Side-chain changes in a minibinder against an OmpA family protein

The binder covers a patch of loops and helices on its target, an OmpA family protein from Bacteroidota. The loops are rich in serine, threonine and asparagine, while the helices present several arginines alongside nonpolar side chains. All structures and binding effects described here are predictions, and nothing has been measured.

Target sequence: MKKQAFAAAFLAGALVLSSCGASNAIKGAGIGAGAGALIGAGIGRVAGNTAIGAAIGGVIGGTAGTLIGKKMDKQKKELEKDVKDAKIESINDGQAIRVTFDSGILFATSSSSLSAASQTTLRKFAANLAEHSQTDLLIVGHTDNTGNDRINDPLSYNRAESVRNFLAGQGIASSRIKVEGKGSHEPVADNSTAAGRRENRRVEVYILPSKDMVKAAQDGTLK

Starting binder, 93 residues: QSEEEFRAELLAAVLARSSPRLGRYLTTLLRARTAEEAVAAGEALRADPEAFKEFGEMIRENKEIRVGFAEFFYMVGAMFYFEGLLDEIEERQ

Here is the predicted structure of the unmutated complex.
Amino acid sequence: MKKQAFAAAFLAGALVLSSCGASNAIKGAGIGAGAGALIGAGIGRVAGNTAIGAAIGGVIGGTAGTLIGKKMDKQKKELEKDVKDAKIESINDGQAIRVTFDSGILFATSSSSLSAASQTTLRKFAANLAEHSQTDLLIVGHTDNTGNDRINDPLSYNRAESVRNFLAGQGIASSRIKVEGKGSHEPVADNSTAAGRRENRRVEVYILPSKDMVKAAQDGTLK
Amino acid sequence: QSEEEFRAELLAAVLARSSPRLGRYLTTLLRARTAEEAVAAGEALRADPEAFKEFGEMIRENKEIRVGFAEFFYMVGAMFYFEGLLDEIEERQ
Repeated sequence: MKKQAFAAAFLAGALVLSSCGASNAIKGAGIGAGAGALIGAGIGRVAGNTAIGAAIGGVIGGTAGTLIGKKMDKQKKELEKDVKDAKIESINDGQAIRVTFDSGILFATSSSSLSAASQTTLRKFAANLAEHSQTDLLIVGHTDNTGNDRINDPLSYNRAESVRNFLAGQGIASSRIKVEGKGSHEPVADNSTAAGRRENRRVEVYILPSKDMVKAAQDGTLK
Repeated sequence: QSEEEFRAELLAAVLARSSPRLGRYLTTLLRARTAEEAVAAGEALRADPEAFKEFGEMIRENKEIRVGFAEFFYMVGAMFYFEGLLDEIEERQ
């Protein structure tokens, strides 16, 4: 029940408007009743995380979905210009952004403290997030398989929390930010190679439309 | 298990499997109390090709020792450094 409250809160605006609008993809796909706006393991696998699928809540259709997609496209272009040390991807049919930081870029060699170079990058990221205040953030830390779960689970959380704390110190409201650590449980590459382990040692930031953005898009007041 | 007991058990396990040369490096390493001390000791080991090769073989052959070093480096706040050492060990193969 509590796991569904997060998805339900995200979908509240879309569900109220009707099932017809909530499941329309930004690309104009038809409405899929029952599967449209709600999160399933399939969406979680595409986004690389079932919790991410729950947080996204599905694709918002119709004019509201188009308006959200335009806002996200603008933000993504700004991030690509200003945040050079990260991989920046459109997800959820253009209604969300995933920003991926290599942990080797983020952290000083000897600690979990953010490096001076990463602080410069994260200040630019924070400035962008402040200009786009109607978004929520999910920060997810990951490790390779070097340790065990007892080490890797808190390590992944602590790395994500360092990014959260820096952004909060730059003025991003803590109420916008959720943090998770996934340890080594969500690999994106082969842990048996050094190159694959480097890809797995990462922090992902998901930029999601907030309830306020969705409401504004549905009300026709999103600028 | 206390931090001192952990260090002593890990040190005993690695010394039982180490040459005198590697053993001296690992003794210095496992006495480190800060990330900076651990990194400095790790760099000294890394700079000795013969000892570093022996260390790499130990890590590959014994998962419990590898996890023990992961726990040590996590404890002193230098886990990212250890991840880099492991990558280099594999790349030298």

The starting binder meets the target mainly through its fifth and sixth helices, with a smaller contact from helix 3. Every change is made in the binder, and each new design is compared with the working design, meaning the best one so far. At first, that is the starting sequence.

Design 1. Problem: What does M79S, in binder helix 6, do to the interface? Solution: Predicted affinity decreases. The methionine rests against target residues T146 and L155, whereas the serine design cannot be placed on the target with confidence. Serine is short and polar, so it probably cannot supply the same nonpolar contact.

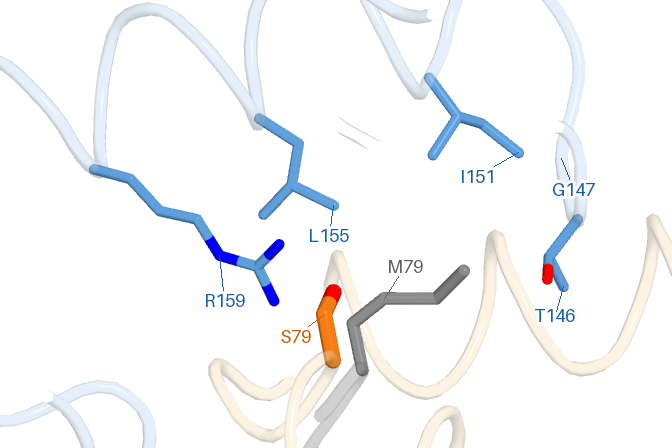
M79S near target residues T146, L155 and R159, with the old side chain in gray, the new one in orange and the target's residues in blue. These views use one predicted model apiece and draw its polar contacts as dashes; some don't hold up in repeat predictions, and the text doesn't count them.

Design 2. Problem: How does the binder fare with A35R in helix 3? Solution: It is predicted to bind more weakly. The alanine only grazes the target's loop at S110, and no reliable arrangement emerges with arginine. A long, charged side chain may be hard to accommodate beside this loop.

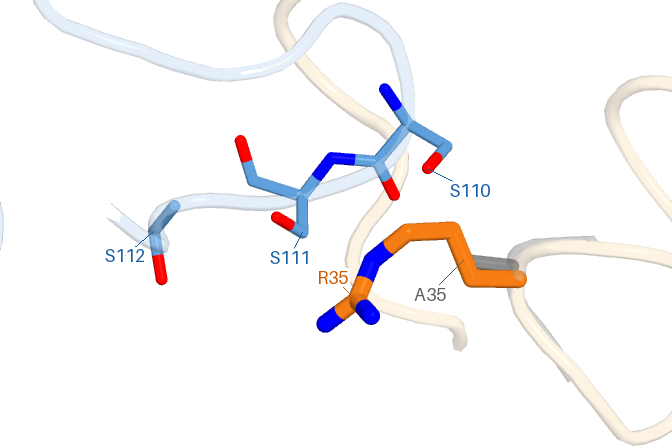
A35R laid onto the earlier design's pose, with target residues S110, S111 and S112.

Design 3. Problem: Y81F removes a hydroxyl group from binder helix 6. What follows? Solution: Computed binding goes down sharply. The tyrosine lies against the target's T109, and their backbones share a hydrogen bond. With phenylalanine, the binder's position is uncertain. Since phenylalanine keeps both the ring and the backbone groups, these contacts do not explain the loss.

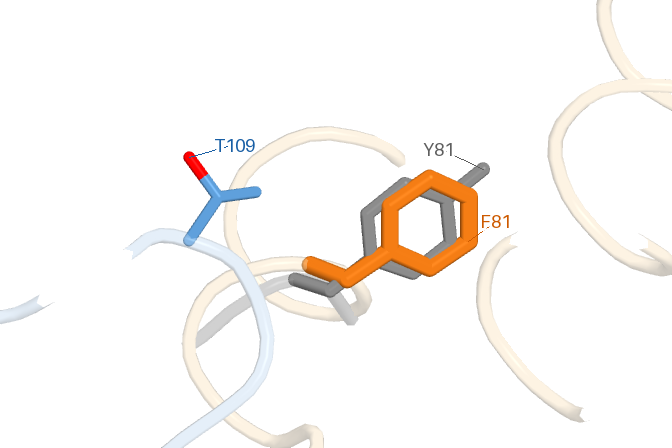
Y81F laid onto the earlier design's pose, beside target residue T109.

Design 4. Problem: What happens when E83K reverses a charge in binder helix 6? Solution: The result is a large predicted loss. The glutamate forms a salt bridge with the target's R159 and touches R201, although it also lies near the target's negatively charged D144. The lysine design has no dependable placement. Losing the bridge and bringing positive charge toward the arginines probably outweighs any relief near D144.

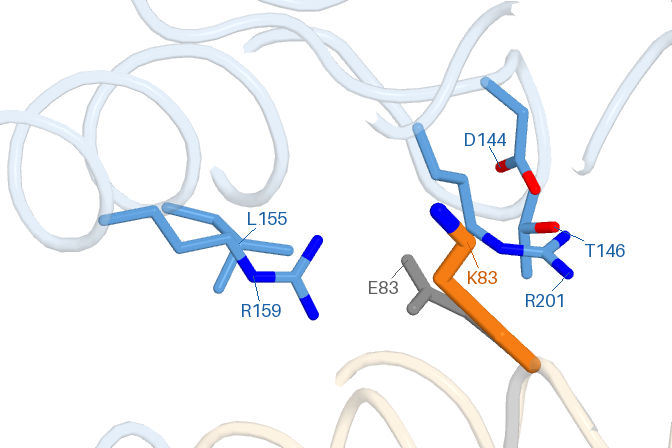
E83K laid onto the earlier design's pose, among target residues D144, R159 and R201.

Design 5. Problem: What is the effect of A70R in binder helix 5? Solution: The modelled interface deteriorates greatly. The alanine makes only faint contact with target residues T146, G147 and I151, and the arginine design yields no trustworthy complex. Faint contact need not mean spare room: a methyl group may fit where arginine would crowd the target.

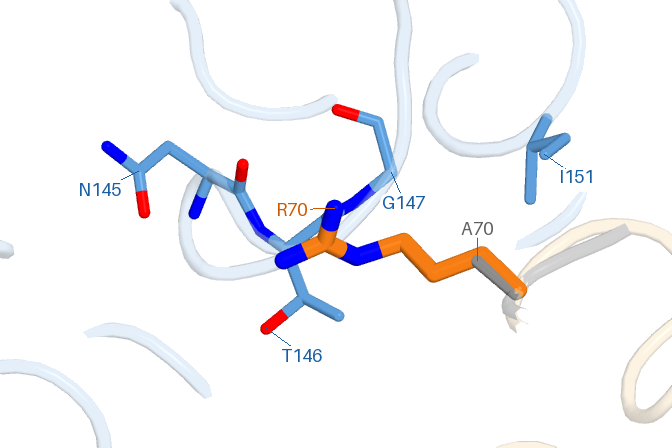
A70R laid onto the earlier design's pose, with target residues T146, G147 and I151.

Design 6. Problem: How does A35P compare with the working design? Solution: Predicted affinity decreases steeply. The alanine brushes the target's S110, but the proline's contacts cannot be established. Proline lacks the backbone amide hydrogen used in helical hydrogen bonds, so it may distort binder helix 3, which also carries V39 against that same serine.

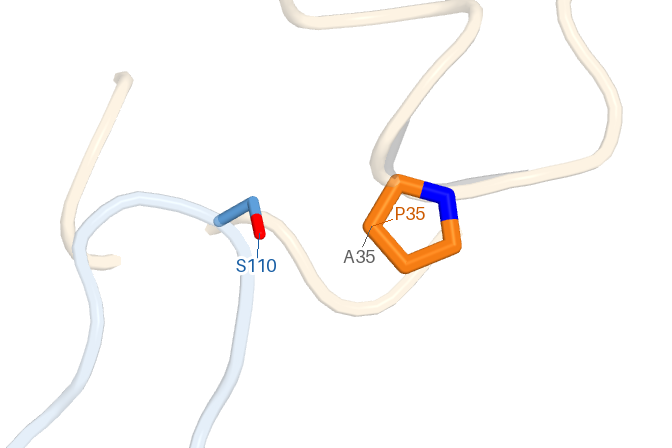
A35P laid onto the earlier design's pose, beside target residue S110.

Design 7. Problem: Y74I exchanges an aromatic side chain for a branched one in binder helix 5. What is the outcome? Solution: This design is predicted to bind far more weakly. The tyrosine covers I151 and L155 on a target helix, while the isoleucine design finds no convincing fit. Isoleucine is hydrophobic, but probably lacks the reach and broad face to cover this patch.

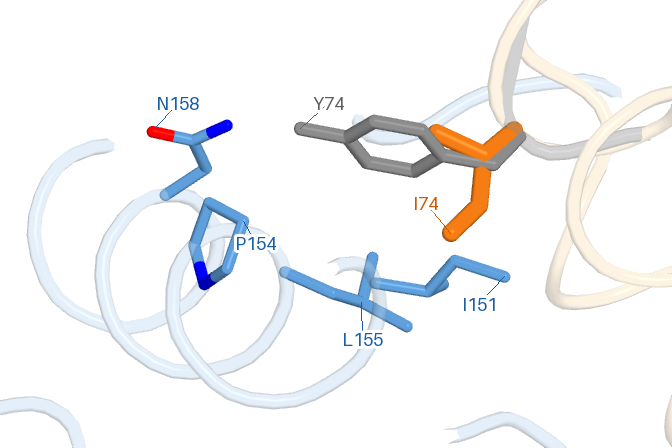
Y74I laid onto the earlier design's pose, with target residues I151, P154, L155 and N158.

Design 8. Problem: What comes of D87L in binder helix 6? Solution: Computed binding goes down by a wide margin. The aspartate sits against the target's A194 and forms salt bridges with its R197, R198 and R201. The leucine complex cannot be modelled reliably. A nonpolar side chain cannot make those bridges, and likely leaves the arginine cluster short of a countercharge.

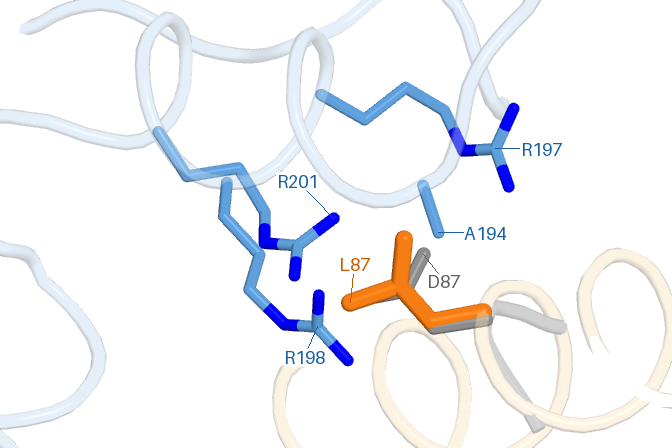
D87L laid onto the earlier design's pose, among target residues A194, R197, R198 and R201.

Design 9. Problem: How does the interface respond to A35H? Solution: There is a large predicted loss. Alanine's light touch on the target's S110 gives way to an uncertain binding geometry. Arginine, proline and histidine all fall short at this binder position, suggesting that it suits a small residue that readily forms a helix.

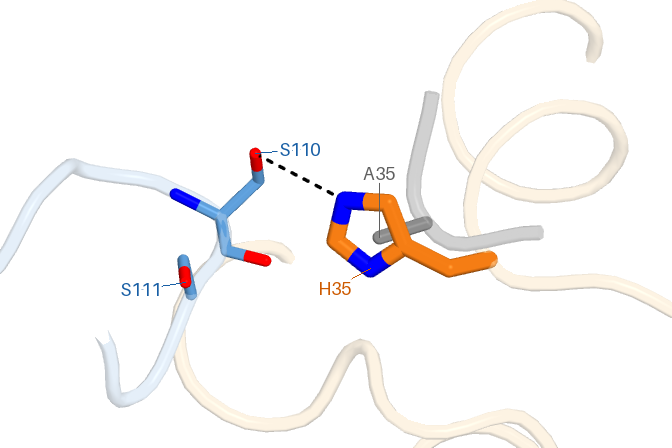
A35H beside target residues S110 and S111.

Design 10. Problem: What does L86Y, in binder helix 6, bring about? Solution: The modelled interface deteriorates severely. The leucine leans on the target's T146, and the tyrosine design has no clear position on the target. Tyrosine's polar hydroxyl may be poorly accommodated here, though there are no dependable contacts to confirm this.

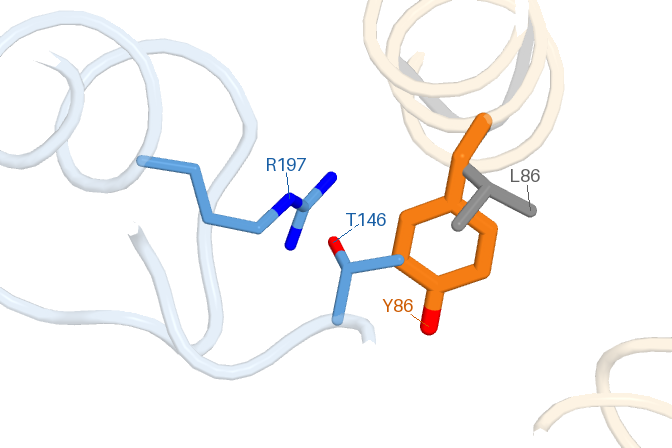
L86Y laid onto the earlier design's pose, with target residues T146 and R197.

Design 11. Problem: E90D shortens an acidic side chain in binder helix 6. How does the design fare? Solution: Predicted affinity increases. Both glutamate and aspartate form a salt bridge with the target's R197, so the contacts alone do not account for the difference. The shorter side chain may give up less freedom when it pairs. E90D is carried into the working design.

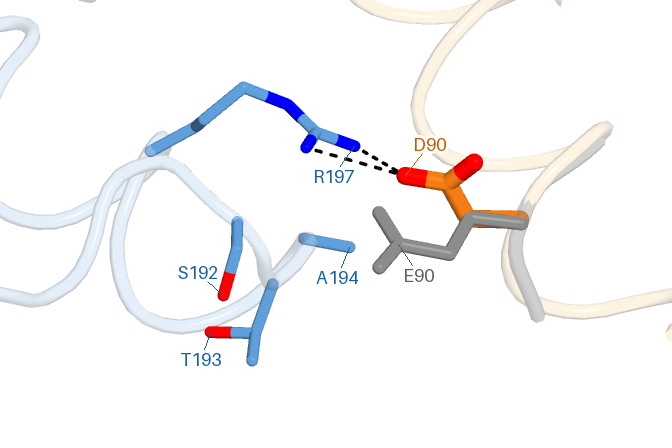
E90D with target residues S192, A194 and R197.

Design 12. Problem: What happens when F80E replaces a ring with an acid in binder helix 6? Solution: The design is predicted to bind more tightly. In the working design, the phenylalanine contacts target residues S103, F107 and R159. Glutamate still touches F107 and R159, and adds a salt bridge to that arginine and a hydrogen bond to the target's S112. Elsewhere, the binder's R66 gains a hydrogen bond to the backbone of target N145. A carboxylate appears to suit this polar, positively charged site, and F80E joins E90D in the working design.

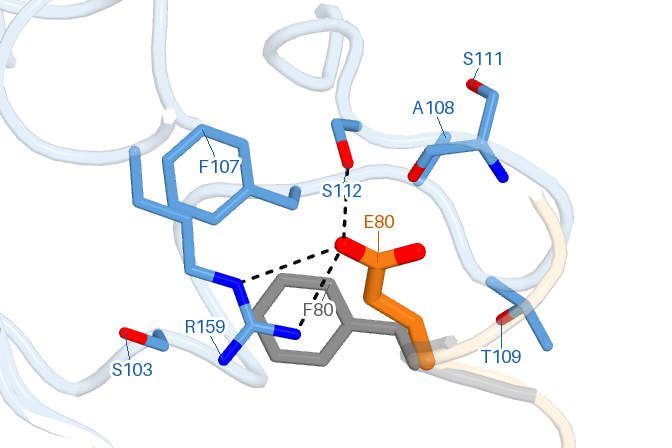
F80E among target residues S103, F107, S112 and R159.

Design 13. Problem: What is the effect of adding L86F? Solution: Computed binding goes up. Phenylalanine keeps leucine's contact with the target's T146 and also reaches its R197, plausibly because a flat ring lies well against arginine. The contrast with L86Y points to the hydroxyl, but that design lacks F80E/E90D, so the comparison is imperfect. L86F is kept.

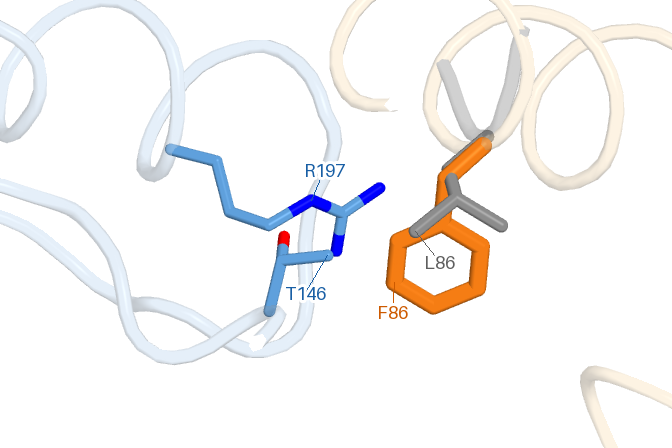
L86F with target residues T146 and R197, the old binder laid onto the new pose.

Design 14. Problem: How does M79Q affect the working design? Solution: Predicted affinity decreases greatly. Glutamine retains methionine's contact with the target's L155 but loses the one with T146. A hydrogen bond that the working design makes between binder Y74 and target N158 also disappears. Both serine and the longer glutamine fall short here, which suggests that methionine's nonpolar character matters. M79 stays.

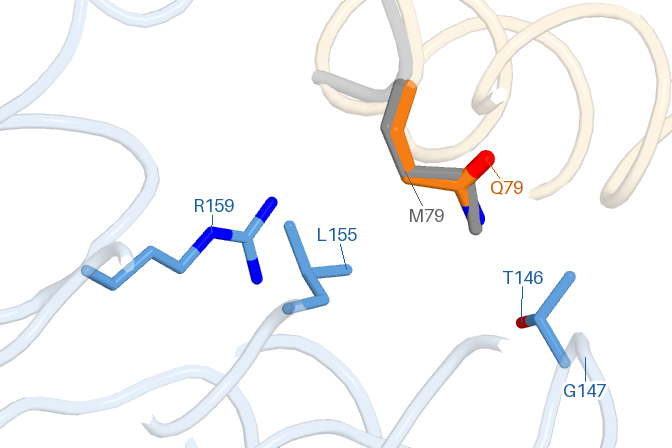
M79Q with target residues T146, G147, L155 and R159.

Design 15. Problem: E80Y puts an aromatic ring back at binder position 80. What follows? Solution: The modelled interface deteriorates. Tyrosine settles against target residues G104 and T109 and hydrogen-bonds to the G104 backbone, but gives up glutamate's bonds to the target's S112 and R159. Binder Y74 again loses its bond to target N158. Glutamate outperforms both aromatic residues, probably through charge pairing, and is retained.

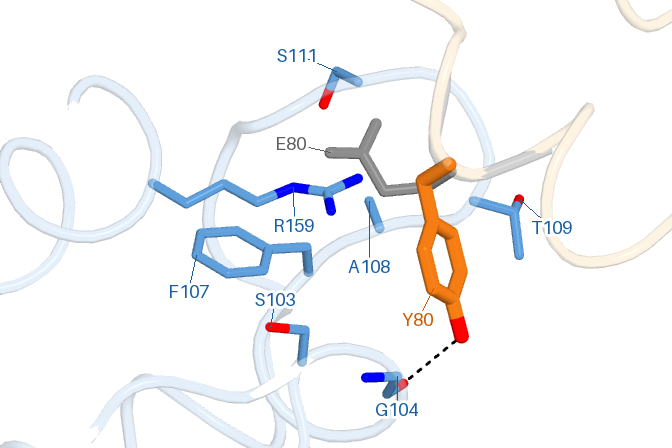
E80Y among target residues G104, F107, T109 and R159.

Design 16. Problem: What does E9A do in binder helix 1? Solution: Computed binding is essentially unchanged. Neither side chain makes a lasting contact with the target. The bond between binder Y74 and target N158 vanishes here too, so its absence probably does not explain the predicted losses with M79Q and E80Y. E9A is not carried forward.

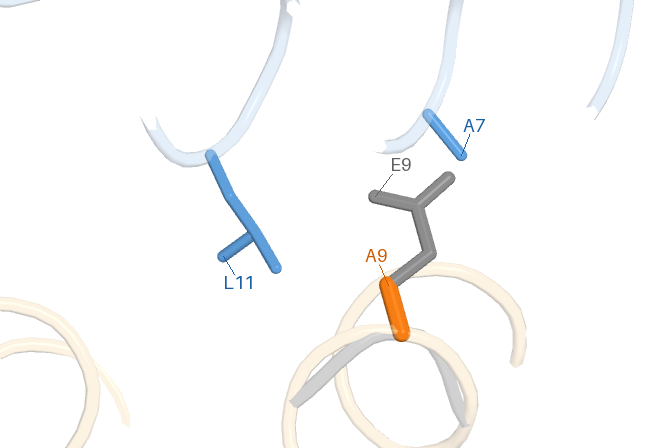
E9A with target residues A7 and L11, the old binder laid onto the new pose.

The best design overall is design 13, which carries F80E/L86F/E90D. Its interface is modelled with confidence, and it is predicted to bind far more tightly than the starting binder.

Final sequence: QSEEEFRAELLAAVLARSSPRLGRYLTTLLRARTAEEAVAAGEALRADPEAFKEFGEMIRENKEIRVGFAEFFYMVGAMEYFEGLFDEIDERQ

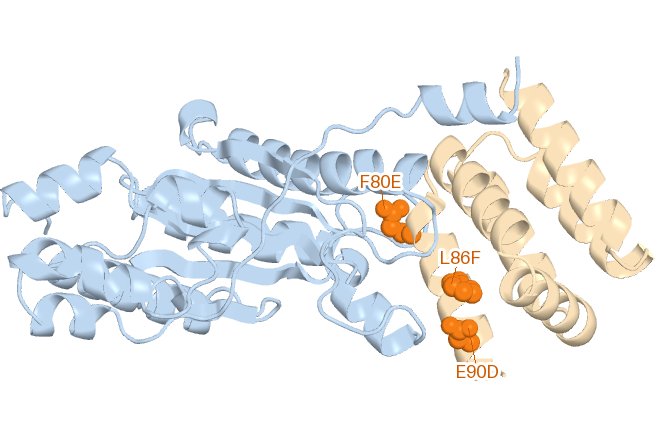
The final complex, with the target in pale blue, the binder in pale orange and the side chains of F80E/L86F/E90D as orange spheres.

Against this target, the predictions favor acidic residues along binder helix 6 to meet the target's arginines. The binder's E80 and E83 pair with target R159, while its D87, D90 and E91 engage the target's cluster of R197, R198 and R201. Glutamate is preferred to an aromatic ring at position 80, and aspartate to glutamate at 90.

They also favor nonpolar contact beside these charges: the binder's Y74 over target I151 and L155, its M79 against target T146 and L155, and its F86 against target T146 and R197. Tyrosine is preferred at binder position 81, whose backbone bonds to target T109, and alanine at 35 and 70. The binder changes to avoid, by these predictions, are a positive charge at 83, a nonpolar residue at 87, polar replacements at 79, loss of the ring at 74, phenylalanine at 81, tyrosine at 86, bulky residues at 35 or 70, and proline at 35.